Q: The target is a metallopeptidase family protein from Actinomycetes.

Target sequence: MVEMSRDRFEELVSEALDLVPPELATAMQNVVVLVEDRHESDPDLLGLYEGIALTERGTYYAGVLPDRIFIFREPILAICGDEDEVVDEVVTTVVQLVPSYTTLADVA

Starting minibinder: DEEVLDLLIILIQILSEYMSLIKDVIENGDEDAFEKLMELVQQFKKEVPRYIKYYKEQGNDEVIDILREFIKIFRNLFRLFMSALEKKQ

A: Every structure and outcome here reflects a computed view of the interface, not an experimental measurement.

Q: What happens with the binder swaps V48->L and P49->A?

A: They are predicted to be advantageous and are kept. Position 48 still only grazes target I79, while position 49 shifts from target D44 and L46 to P75. Binder K46 newly meets target D42, D44 and L45. Removing proline may regularize helix 2, though neither swap is isolated.

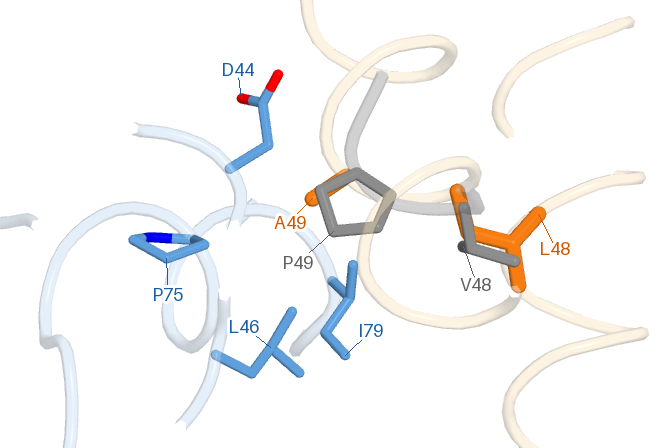
P49->A and V48->L near target D44, L46, P75 and I79, with old side chains gray, new ones orange and target residues blue. Only one of the repeated predictions is pictured each time, with dashes for its possible hydrogen bonds; the text counts only contacts that most of the models share.

Q: What about V25->S, R75->I and Q89->Y?

A: Predicted affinity falls sharply against the best design so far, and no reliable binding arrangement emerges. Binder V25 and Q89 hardly reach the target, so losing the salt bridges from R75, on helix 3, to target E85 and E89 is a likely cause.

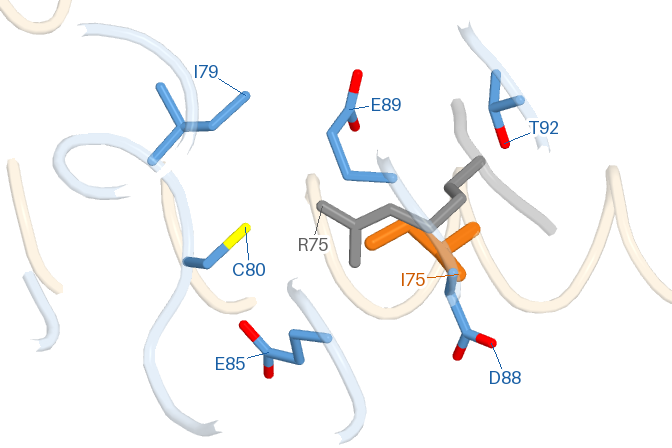
R75->I near target E85, D88 and E89.

Q: And K45->H, K56->V and M82->F?

A: This step is computed to be strongly unfavorable, leaving the binder's placement uncertain. Histidine, mostly neutral, probably cannot replace K45's salt bridge to target E89. The other swaps alter side chains resting against target M1 and V95 and may contribute.

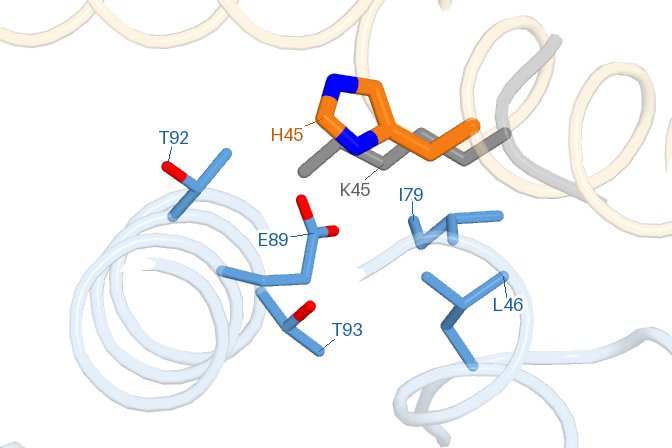
K45->H near target L46 and E89.

Q: How do K45->R, K46->E and I52->V fare?

A: They come out behind in the prediction. Binder R45 keeps the bridge to target E89, but E46 loses target D42 and D44, plausibly through charge repulsion. The shorter V52 scarcely reaches target A78 and I79, which isoleucine covers.

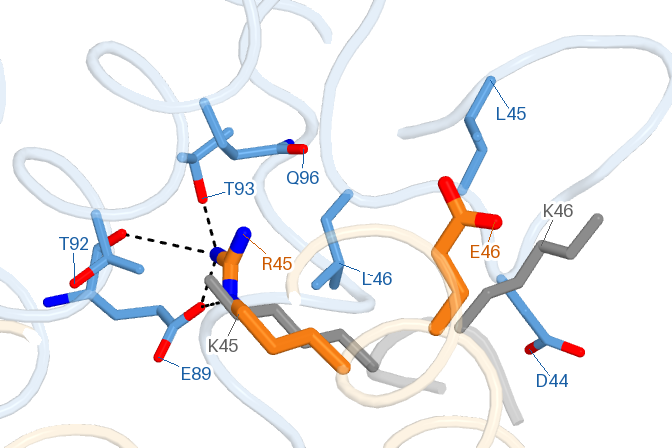
K45->R and K46->E near target D44, L45 and E89.

Q: What do K46->R, R75->L and F78->Y do?

A: They are predicted to be severely damaging, with no dependable complex. Position 46 stays positive, but leucine cannot bridge to target E85 and E89, and tyrosine's hydroxyl may fit poorly against target T92, V95 and Q96.

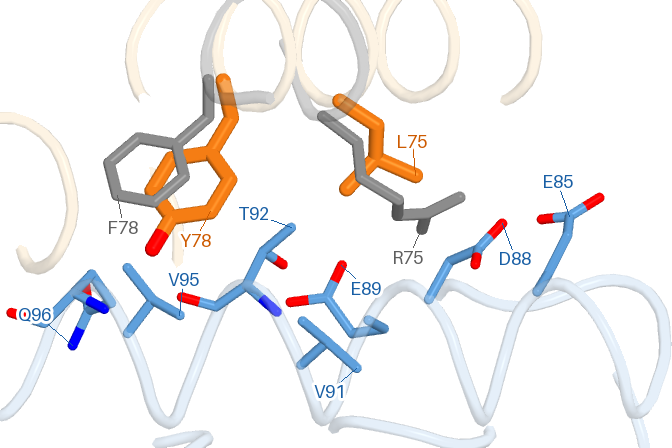
R75->L and F78->Y, overlaid on the earlier pose, near target E89 and V95.

Q: And K72->R with M82->I?

A: Predicted affinity rises, making this the best design so far. Binder R72 turns a simple contact with target E85 into a salt bridge, perhaps through its longer reach. I82 keeps methionine's contact with target V95, and binder R68 gains a hydrogen bond to target A78's backbone.

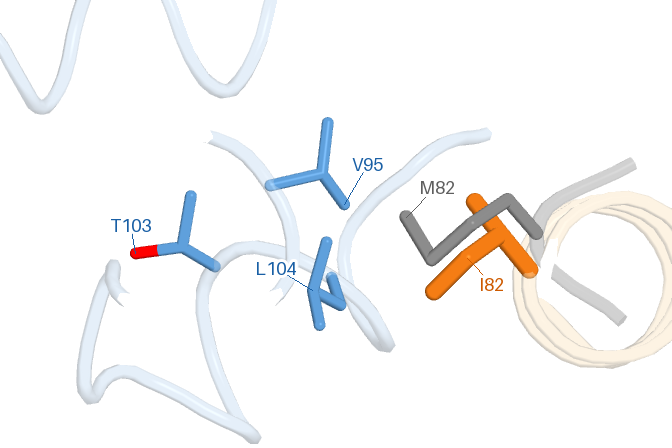
M82->I near target V95.

Q: What follows from K46->L, I52->Y and R68->L?

A: The variant comes out far behind in the prediction and cannot be reliably placed. Leucines can supply neither K46's bridge to target D42 nor R68's hydrogen bond, and tyrosine may crowd target A78 and I79.

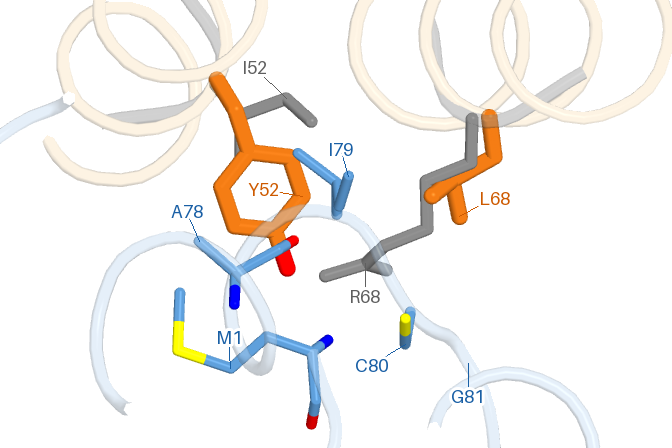
R68->L and I52->Y, overlaid on the earlier pose, near target A78 and I79.

Q: How about R79->M and E86->L?

A: They are predicted to be tolerated, without clear gain, and are not kept. Binder M79 trades a bridge to target D88 for packing against target V91 and T92. L86 removes a like charge near target E23 and touches both it and target P21. Gains and losses may cancel.

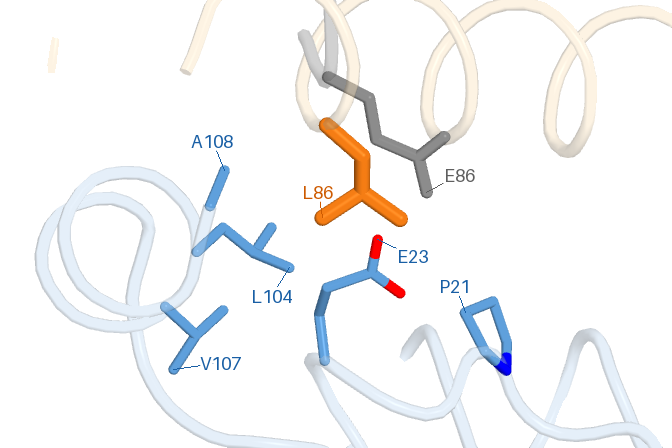
E86->L near target P21 and E23.

Q: What about R68->W with S83->N?

A: These are predicted to diminish binding greatly. Tryptophan still touches target M1 and I79 but loses the hydrogen bond to target A78, while binder Q42 and K46 also lose contacts. Position 83 has no consistent partner either way, so suspicion falls on W68.

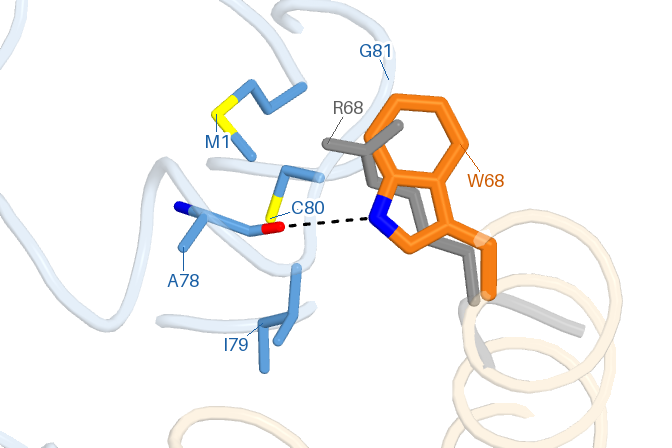
R68->W near target M1, A78 and I79.

Q: And K56->M with F78->K?

A: Predicted affinity falls steeply, with no trustworthy placement. Binder F78 lies against target T92, V95 and Q96, where lysine would probably bury a charge. Changing K56, beside target M1, may also matter.

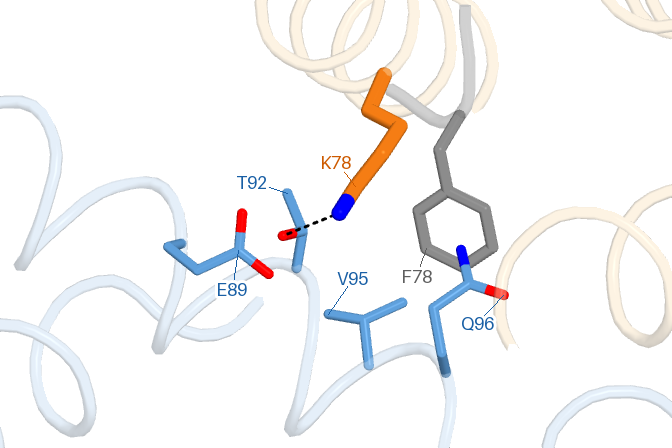
F78->K near target T92, V95 and Q96.

Q: How does the step with F34->I and R72->E turn out?

A: It is computed to be unfavorable. Binder I34 reaches target T102, A105 and D106, where F34 has no consistent contact. However, E72 replaces the bridge to target E85 with a like charge, which may outweigh that gain. Binder R68 also loses its hydrogen bond to the target's backbone.

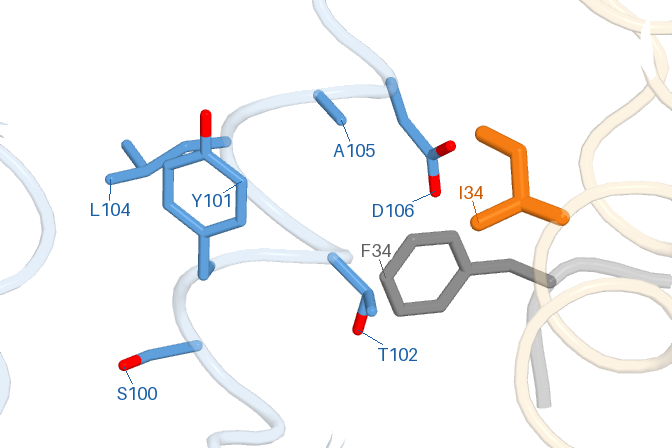
F34->I near target T102, A105 and D106.

Q: What comes of R75->T with Q89->I?

A: The pair is computed to be very unfavorable, and the binder finds no settled position. Binder Q89 only brushes target A105, so the likelier cause is that short, neutral threonine cannot replace R75's bridge to target E89 or its packing against target D88 and T92.

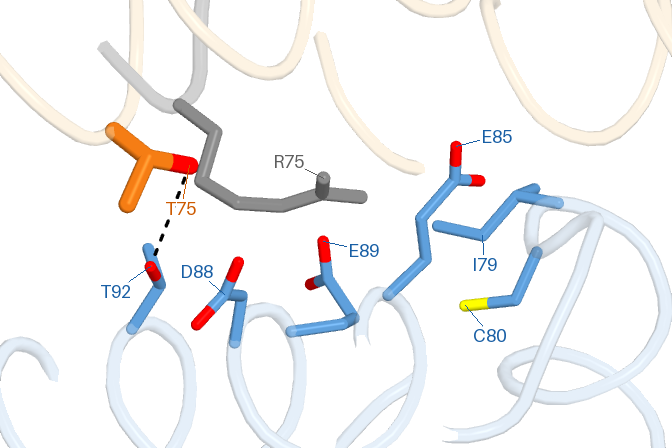
R75->T near target D88, E89 and T92.

Q: What of Q42->L, K46->R and A49->E?

A: They are predicted to be highly damaging, leaving the complex unresolved. Glutamate may be too large beside target P75, or repelled by nearby target D44. The other swaps alter side chains that meet target L45, and the contacts do not single out a cause.

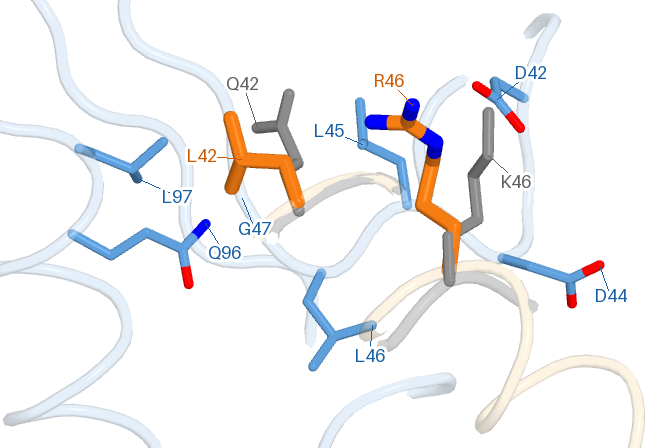
Q42->L and K46->R, overlaid on the earlier pose, near target D42, L45 and G47.

Q: And R68->M, R72->N and R75->H?

A: Predicted affinity falls drastically, and no convincing fit remains. These arginines engage the target's A78 backbone, E85 and E89, respectively, so replacing them together probably strips helix 3 of its main polar anchors.

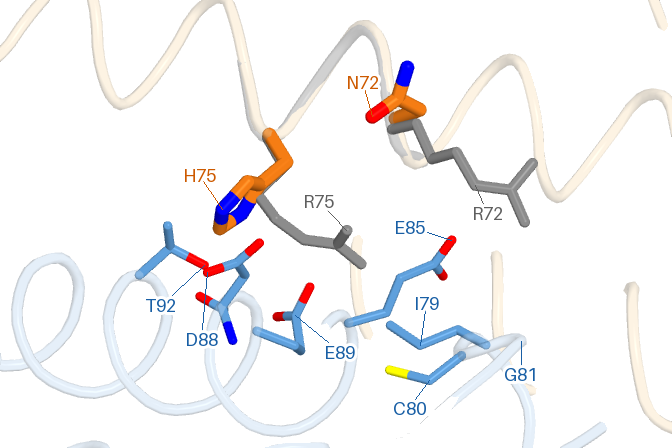
R75->H and R72->N, overlaid on the earlier pose, near target E85 and E89.

Q: How do Q42->A, I71->A and R79->M fare?

A: They are predicted to boost binding and are carried forward. Binder A42 gives up target L45 and a hydrogen bond to target G47's backbone, and A71 now hardly reaches target I79. Binder M79 again exchanges target D88 for V91 and T92, while binder R75 gains a hydrogen bond to target I79's backbone. Smaller side chains may let the helices settle better, though the contacts only partly explain the gain.

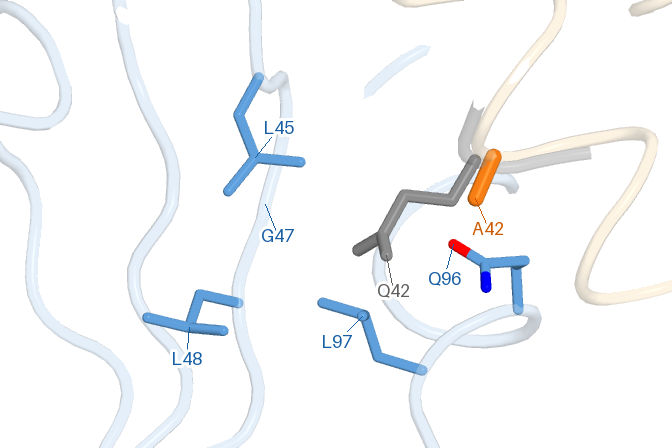
Q42->A near target L45, G47 and Q96.

Q: What about K45->L, R68->W and E86->L?

A: This step comes out far behind in the prediction, with no credible arrangement. L86 is tolerated in an earlier pairing, which points toward the loss of K45's bridge to target E89 and R68's hydrogen bond to target A78.

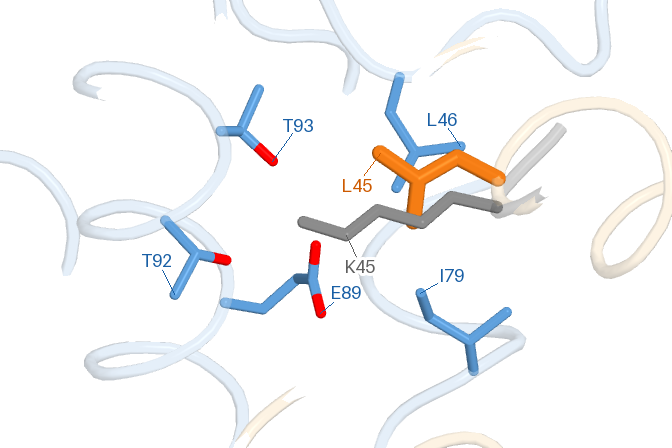
K45->L, overlaid on the earlier pose, near target L46 and E89.

Q: And K56->E, L67->G and R68->W?

A: They are predicted to be severely damaging, and the binder's position is unclear. Besides the change at R68, glutamate reverses the charge beside target M1. Binder L67 has no regular target partner, but glycine could loosen helix 3.

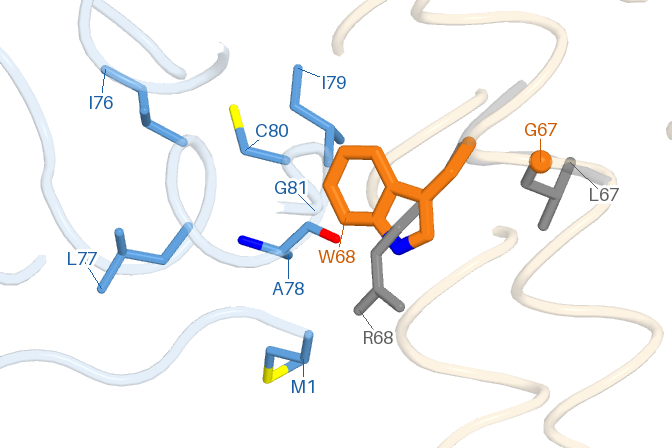
R68->W and L67->G, overlaid on the earlier pose, near target M1, A78 and I79.

Q: What do K45->L and R68->W do as a pair?

A: Predicted affinity again falls sharply, without a reliable complex, so the earlier drop does not require E86->L. Hydrophobic side chains apparently cannot stand in for the polar links to target E89 and A78.

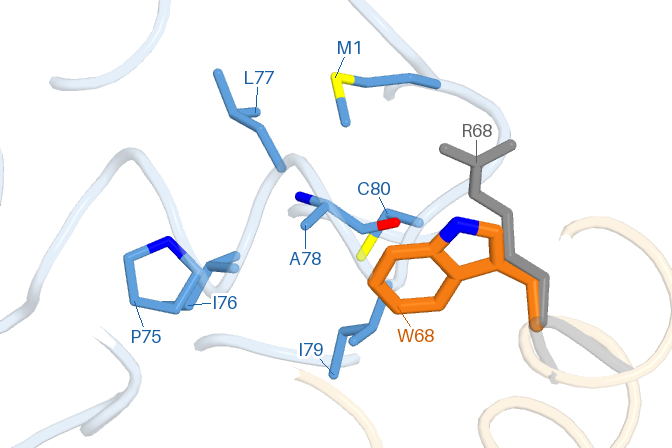
R68->W, overlaid on the earlier pose, near target M1, A78 and I79.

Q: Which design is best overall?

A: It carries Q42->A, V48->L, P49->A, I71->A, K72->R, R79->M and M82->I, and comes out far ahead of the start, with a confidently predicted interface.

Final sequence: DEEVLDLLIILIQILSEYMSLIKDVIENGDEDAFEKLMELVAQFKKELARYIKYYKEQGNDEVIDILREFARIFRNLFMLFISALEKKQ

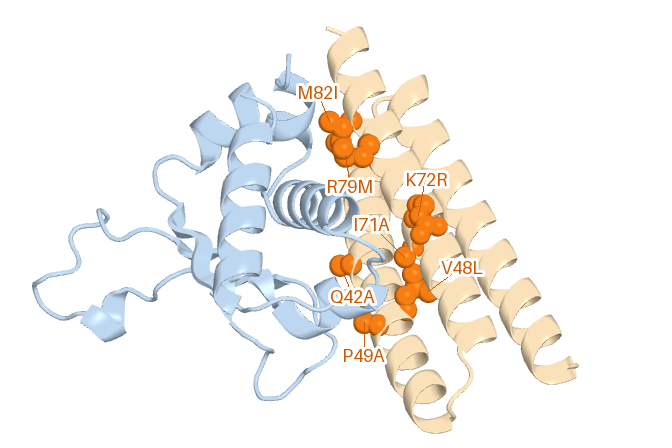
The whole final complex, target pale blue and binder pale orange, with side chains that differ from the start as orange spheres.

Q: What does this target want from a binder?

A: The predictions favor positive side chains facing its acidic patches: binder K45 and R75 at target E89, binder R72 and R75 at target E85, and binder K46 and K53 at target D42 and D44. They also favor arginine at 68, bonding to target A78's backbone.

Hydrophobic packing completes the interface, with binder I52 on target A78 and I79, and binder F78, M79 and I82 along target V91, T92 and V95. Alanine suits binder positions 42, 49 and 71.

Because the swaps come in groups, each preference is an inference. Still, the predictions argue against acids at binder positions 46, 49 and 72, uncharged residues at 45, 68 and 75, and polar groups at 78.